Interviewer: The target is a DUF1990 domain-containing protein from Pseudomonadota.

Target sequence: MGGGFGKAIQEIREEKMVRIDIGTDLPCSAEQAAAEVCRPRLLHYVAWPLVVFRPREPATWPERWVPGTYRAGLYLGGVLPVGGQAIVISYPQQAAFALLDDGHGRLIRRWSHLITIEPDGTGGCRYRDRVEIAAGWLTWPVALFAHVFYRYRQYRWRWLVRQGFDYGRFA

Starting binder: QYGFADAYYKSLSREEQKDFDAFFRRYLKENILGPDVDLSSNDFRYKAMRLSFSPEELKQLYEADKKKRAAQ

This is the structural model for those sequences.
Amino acid sequence: MGGGFGKAIQEIREEKMVRIDIGTDLPCSAEQAAAEVCRPRLLHYVAWPLVVFRPREPATWPERWVPGTYRAGLYLGGVLPVGGQAIVISYPQQAAFALLDDGHGRLIRRWSHLITIEPDGTGGCRYRDRVEIAAGWLTWPVALFAHVFYRYRQYRWRWLVRQGFDYGRFA
Amino acid sequence: QYGFADAYYKSLSREEQKDFDAFFRRYLKENILGPDVDLSSNDFRYKAMRLSFSPEELKQLYEADKKKRAAQ
Repeated sequence: MGGGFGKAIQEIREEKMVRIDIGTDLPCSAEQAAAEVCRPRLLHYVAWPLVVFRPREPATWPERWVPGTYRAGLYLGGVLPVGGQAIVISYPQQAAFALLDDGHGRLIRRWSHLITIEPDGTGGCRYRDRVEIAAGWLTWPVALFAHVFYRYRQYRWRWLVRQGFDYGRFA
Repeated sequence: QYGFADAYYKSLSREEQKDFDAFFRRYLKENILGPDVDLSSNDFRYKAMRLSFSPEELKQLYEADKKKRAAQ
């Protein structure tokens, strides 16, 4: 029982992933919801104040997500810096509309976030967050936070829709 | 809001809108959504993407396309 001892230890580790798959109904058209999710202002709104994103590269974010990599500093409660995060945007061909943030950071090796939006047949829509997280030894506490965070984001979404997409309110 | 965001498109004549739609569907497929996406008329995804652009962005993109076509 020998050979490759150091490499075998590193090679065998299977990355643990936490999956979150939650949805909410939104009383707005699916195209309206999809248009808003395309804009960084929606991200800032629904995450505030649990996570505040400070753009770093590029220094300012566009009014609408163009596919590519966006780097940001993350601040818990708007004040506690928790490091940098890469936000990697694309628009996969699934559901009526989909937006993918296949993100990562120094401590969080993967934080993949797929948003899907479907018409519900009544003039409203179904919004869904599908998340996969791998953060090594931090995976458990990060996943616990994420379970709270995405439910909070969906609460903020419902509030925003009820306010008629008035970003000035509670922003 | 959405009305304001779509103001440029609504300012175009019907013939200009038809030309814009052909252009913008091509733009979205080439730059954002991928070549295999169906963006036919009344497509939900096309409208959602158009609504996500500011009037200034739409104007700049369309004028650039018209200028490019005129130079060919």

Designer: All structures and effects on binding here are computed, and none has been tested experimentally.

Interviewer: Is mutating the binder's arginine 45 to aspartate an upgrade?

Designer: No, a predicted downgrade. Arg45, in helix 3, grazes the target from Gln94 to Phe97. A short, negative side chain may suit that stretch poorly, but the variant has no reliable pose to show why.

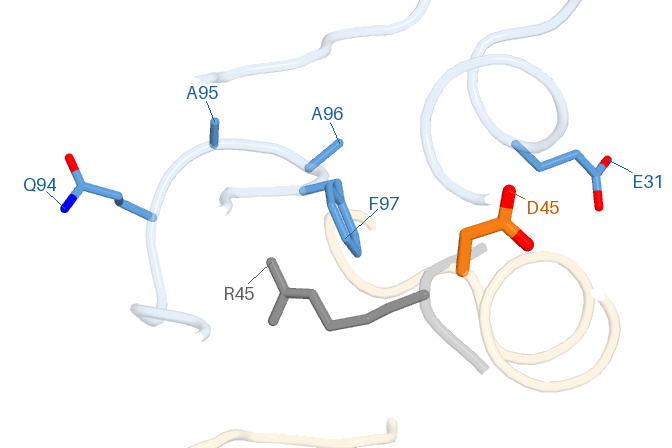
Arginine 45 to aspartate near target Gln94 to Phe97, with the old side chain gray, the new one orange and target residues blue. The close-ups each come from a single predicted structure, whose polar contacts are dashed; the text follows the consensus of the predictions, so the two can differ.

Interviewer: Does affinity rise or fall with isoleucine 32 to glutamine, leucine 33 to lysine and glutamate 57 to lysine?

Designer: It likely falls. In the current lead, Ile32 skims the target, Leu33 rests on target Tyr91, and Glu57 forms a salt bridge with target Arg64. The new contacts are uncertain, though lost hydrophobic packing or charge repulsion could contribute.

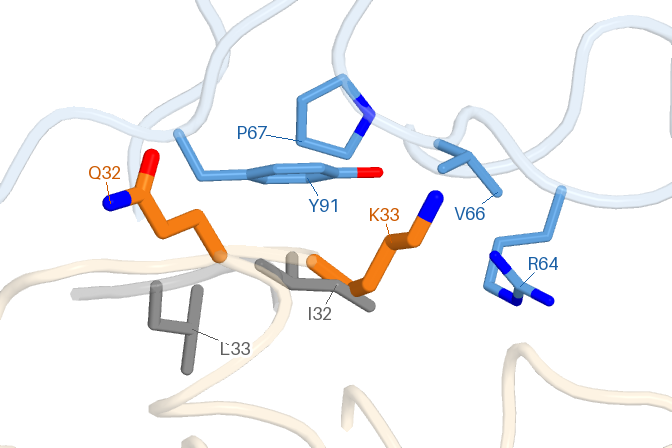
Isoleucine 32 to glutamine and leucine 33 to lysine near target Arg64, Pro67 and Tyr91.

Interviewer: Does asparagine 31 to methionine with alanine 48 to glutamine outperform the current lead?

Designer: It is predicted to underperform. Binder Asn31 has no stable contact, while Ala48 sits against target Ala34. Glutamine may crowd that spot, but the variant cannot be placed with confidence.

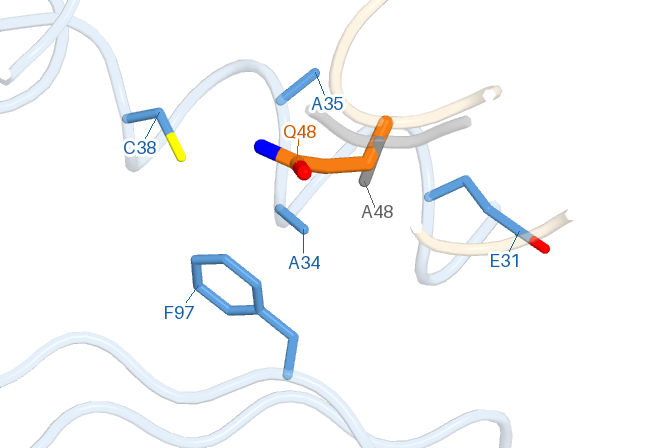
Alanine 48 to glutamine near target Glu31, Ala34 and Cys38.

Interviewer: Is isoleucine 32 to valine with lysine 47 to arginine an upgrade?

Designer: Yes, a predicted upgrade, and both enter the current lead. Lys47 only brushes target Glu31, whereas Arg47 forms a salt bridge with it. Binder position 32 stays peripheral, and Tyr2 loses its packing against target Glu36. The bridge plausibly helps, although the mutations arrive together.

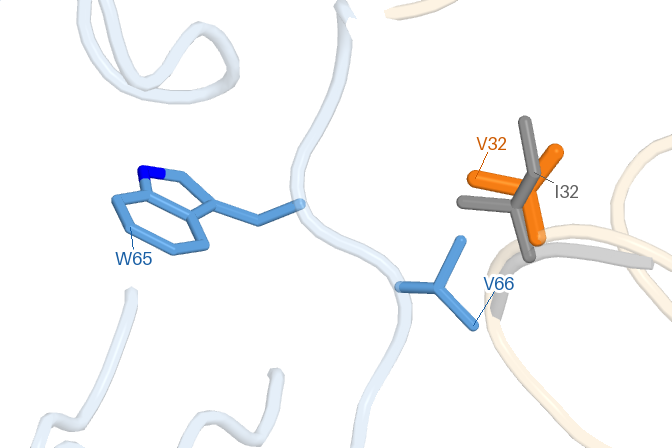
Isoleucine 32 to valine beside target Trp65 and Val66.

Interviewer: Is arginine 47 to glutamine likely to gain or lose affinity?

Designer: Likely to lose it. The pose becomes uncertain, and neutral glutamine cannot keep the salt bridge to target Glu31, which suggests that charge pair matters.

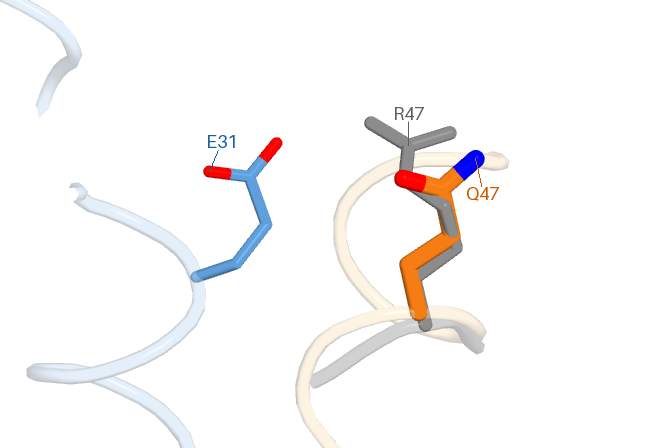
Arginine 47 to glutamine beside target Glu31.

Interviewer: Does asparagine 42 to proline with methionine 49 to arginine beat the current lead?

Designer: No, its predicted binding is far worse, with no dependable pose. Binder Asn42 lies in a loop without a steady partner, while Met49 meets target Cys38. Proline might strain the loop, or arginine might bury a charge on a nonpolar patch.

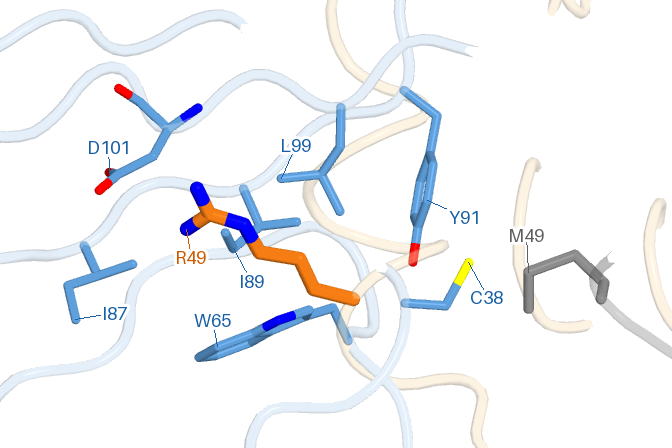
Methionine 49 to arginine near target Cys38, Trp65 and Tyr91.

Interviewer: Is leucine 33 to glutamine with phenylalanine 53 to leucine an improvement?

Designer: No, a large predicted downgrade. Binder Leu33 and Phe53 lean on target Tyr91 and Arg64, respectively. Making one polar and removing the other's ring may weaken both contacts, though the new arrangement is unresolved.

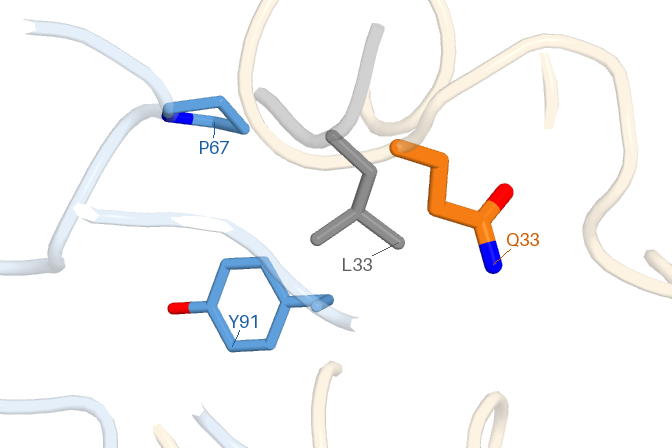
Leucine 33 to glutamine near target Pro67 and Tyr91.

Interviewer: How is affinity likely to respond to phenylalanine 44 to valine?

Designer: A large gain is predicted, so Val44 joins the current lead. It keeps contact with target Ala30, Glu31 and Ala96, giving up Ala34 and Phe97. Elsewhere, binder Val37 gains contact with target Gln93, Arg45 loses a hydrogen bond to target Pro92's backbone, and Met49 eases off target Cys38. The smaller side chain may let helix 3 sit better.

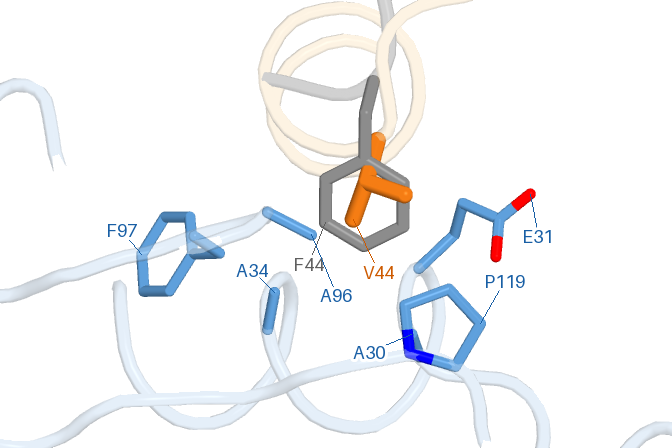
Phenylalanine 44 to valine among target Ala30, Glu31, Ala34, Ala96 and Phe97.

Interviewer: Is it correct that arginine 47 to tryptophan with alanine 48 to serine outperforms that design?

Designer: No, it is expected to underperform badly, and its placement is unclear. Tryptophan cannot replace the salt bridge to target Glu31, and serine adds polarity where Ala48 nestles against target Glu31 and Ala34. Either could hurt.

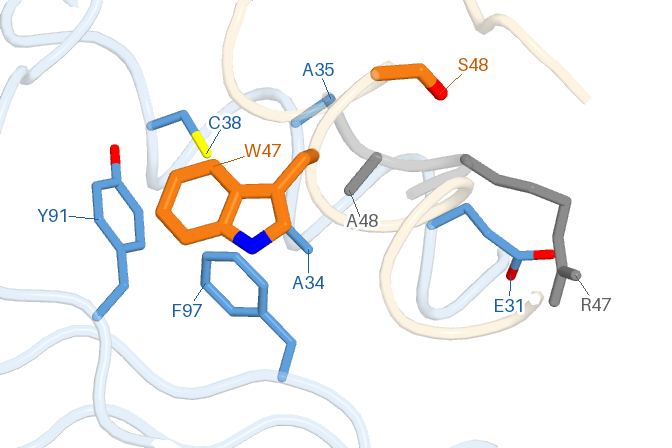
Arginine 47 to tryptophan and alanine 48 to serine near target Glu31 and Ala34.

Interviewer: Is arginine 45 to methionine an upgrade?

Designer: No, a steep predicted downgrade, leaving no trustworthy pose. Arg45 only skims target Pro92 to Phe97, so its contacts do not explain a loss this large.

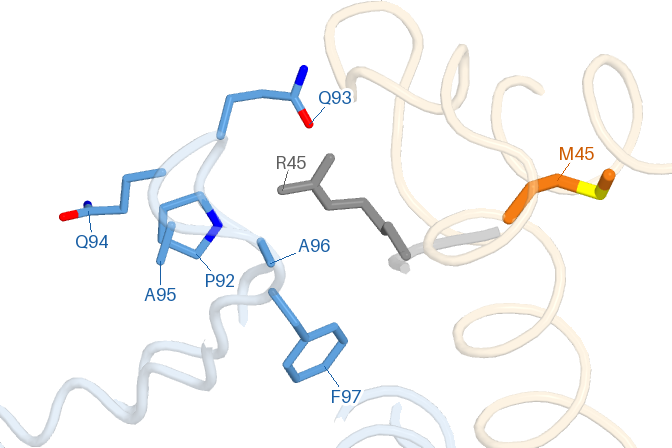
Arginine 45 to methionine beside target Pro92 to Phe97.

Interviewer: Would asparagine 42 to leucine gain or lose affinity?

Designer: Neither, as predicted affinity holds. Neither side chain engages the target steadily from this loop, and the current lead keeps Asn42.

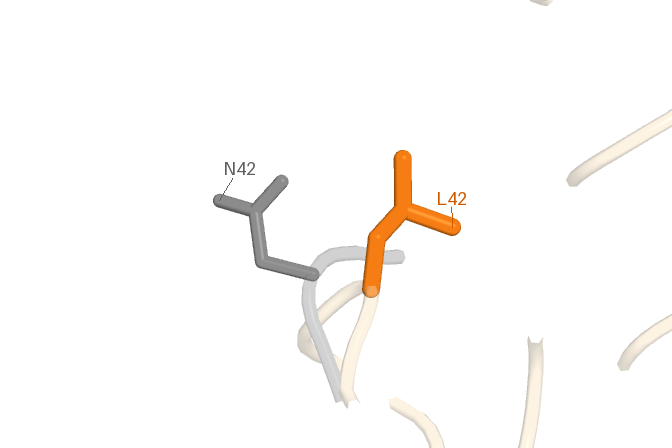
Asparagine 42 to leucine, with no target residue close enough to draw.

Interviewer: Does valine 44 to tyrosine with glutamate 57 to tryptophan outperform the current lead?

Designer: No, it falls far behind in the predictions. Tyrosine restores bulk beside target Ala30 and Ala96, and tryptophan removes helix 4's salt bridge to target Arg64. Both are plausible causes, but the new contacts are unknown.

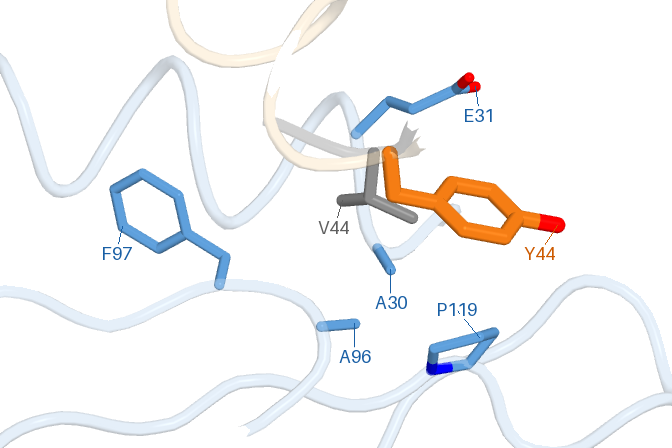
Valine 44 to tyrosine near target Ala30, Glu31 and Ala96.

Interviewer: Take glutamine 1 to aspartate, tyrosine 2 to histidine and phenylalanine 23 to alanine. Is that step an upgrade?

Designer: More of a predicted sidegrade, so none is kept. Binder position 2 trades contact with target Phe165 for packing and a hydrogen bond at target Gln32, perhaps an even exchange. Asp1 just reaches target Gly164, and position 23 has no steady partner either way.

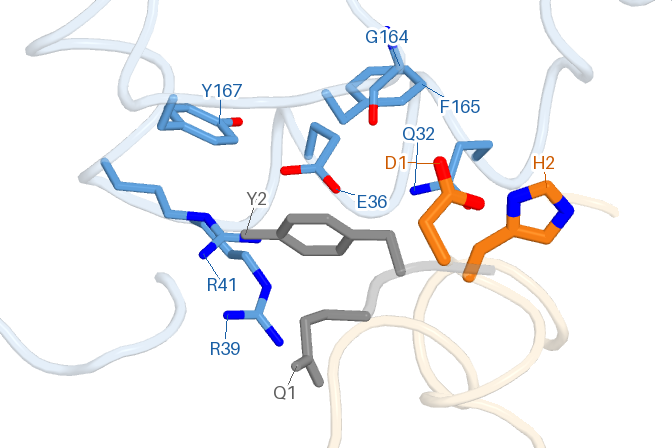
Tyrosine 2 to histidine and glutamine 1 to aspartate near target Gln32, Gly164 and Phe165.

Interviewer: Does valine 37 to threonine raise or lower affinity?

Designer: Computed affinity stays about level, and Val37 remains. The similarly sized threonine loosens this loop's contact with target Gln93, suggesting that contact contributes little.

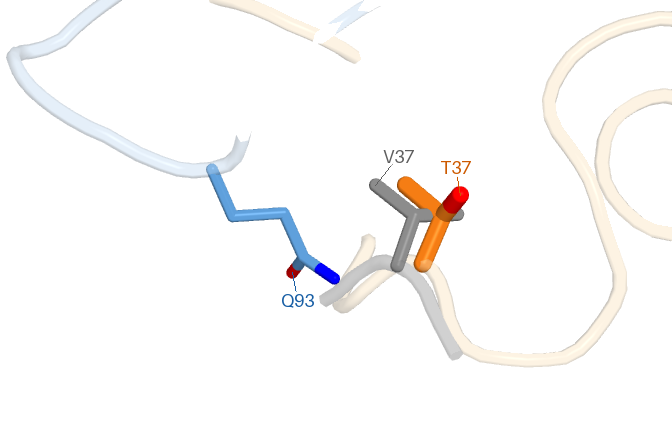
Valine 37 to threonine beside target Gln93.

Interviewer: Does valine 32 to isoleucine with arginine 45 to phenylalanine surpass the current lead?

Designer: No, it is modelled to bind less well. Ile32 grazes target Trp65 to Pro67 just as valine does, while Phe45 replaces arginine's light touch with packing against target Tyr91 and Phe97. These contacts leave the decline unexplained.

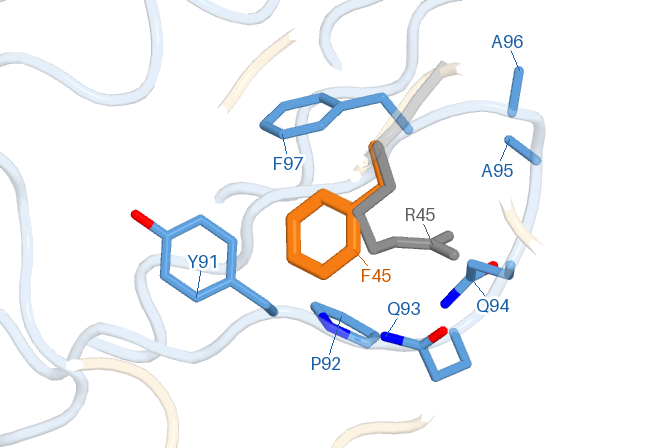
Arginine 45 to phenylalanine near target Tyr91 and Phe97.

Interviewer: Is arginine 47 to tyrosine an upgrade?

Designer: No, a major predicted downgrade, without a settled pose. Arg47 both lies against target Glu31 and pairs with its charge. Tyrosine, like glutamine and tryptophan, lacks the positive charge this site seems to favor.

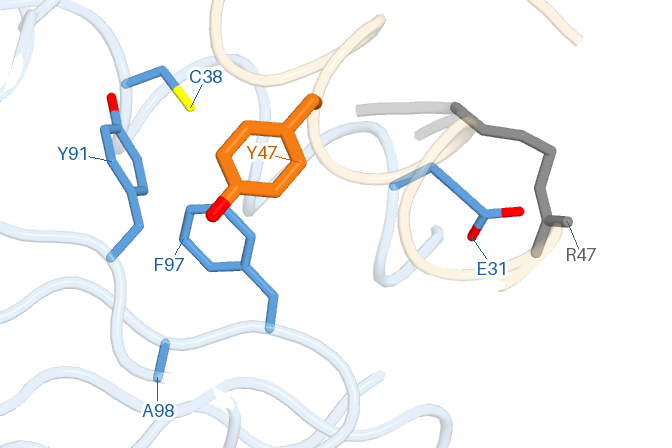
Arginine 47 to tyrosine, with target Glu31, Cys38 and Phe97.

Interviewer: What happens to affinity with tyrosine 2 to tryptophan, valine 44 to methionine and arginine 45 to isoleucine?

Designer: A large loss is expected. Trp2 lets go of target Phe165, Met44 reaches further to target Phe97 and Pro119, and Ile45 settles against that same Phe97. Binder Met49 gains target Cys38 and Tyr91, while Val37 and Ala48 lose target Gln93 and Glu31, respectively. Bulk at 44 and removal of Arg45 echo earlier losses, but neither is isolated here.

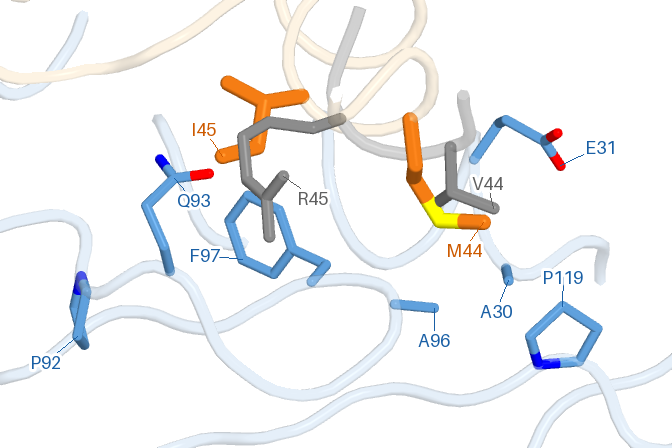
Valine 44 to methionine and arginine 45 to isoleucine near target Ala96, Phe97 and Pro119.

Interviewer: Do tyrosine 2 to histidine, glycine 3 to alanine and methionine 49 to phenylalanine together outperform the current lead?

Designer: Yes, they are predicted to, and all are kept. His2 leaves target Phe165 for Asp166 and makes a backbone hydrogen bond to target Arg41. Unlike the unengaged glycine, Ala3 rests on target Phe165, and their backbones hydrogen-bond. Phe49 presses against target Cys38 and Tyr91, where methionine only brushes Cys38, so its ring may fill that patch better. Binder Phe4 and Arg45 gain target Arg39 and Gln93, respectively, while Val37 loses Gln93. No single mutation can take the credit.

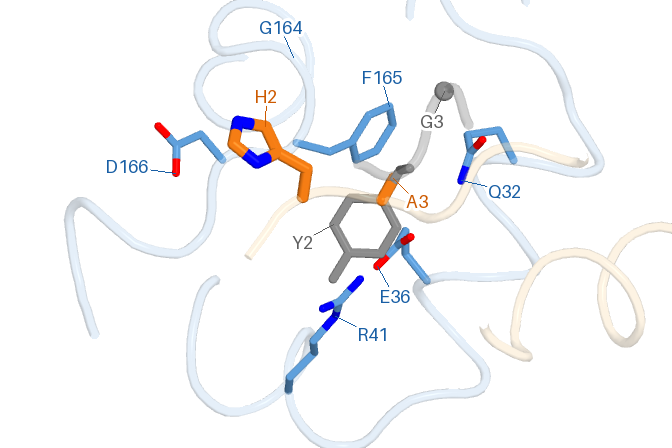
Tyrosine 2 to histidine and glycine 3 to alanine near target Arg41, Phe165 and Asp166.

Interviewer: Which design is best overall?

Designer: That one, with predicted binding far better than the start. It carries His2, Ala3, Val32, Val44, Arg47 and Phe49.

Final sequence: QHAFADAYYKSLSREEQKDFDAFFRRYLKENVLGPDVDLSSNDVRYRAFRLSFSPEELKQLYEADKKKRAAQ

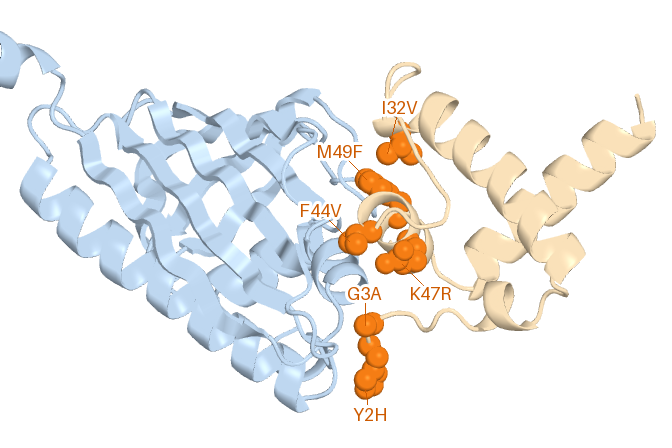
The final complex, with the target pale blue, the binder pale orange and side chains that differ from the start as orange spheres.

Interviewer: What does this target want from a binder?

Designer: The predictions favor an interface built on helix 3, with compact valine at 44 against target Ala30 and Ala96, arginine at 47 paired with target Glu31, and arginine at 45 beside target Gln93 and Phe97. Single mutations support those choices.

Combined mutations more tentatively favor small Ala48, aromatic Phe49 and hydrophobic Leu33 around target Ala34, Cys38 and Tyr91, with Phe53 and acidic Glu57 at target Arg64. Binder Ser52 and the N-terminus add backbone hydrogen bonds, while positions 37 and 42 tolerate threonine and leucine, respectively.

The predictions argue against bulk at 44, replacing either arginine and, less certainly, polar side chains at 33, 48 or 49.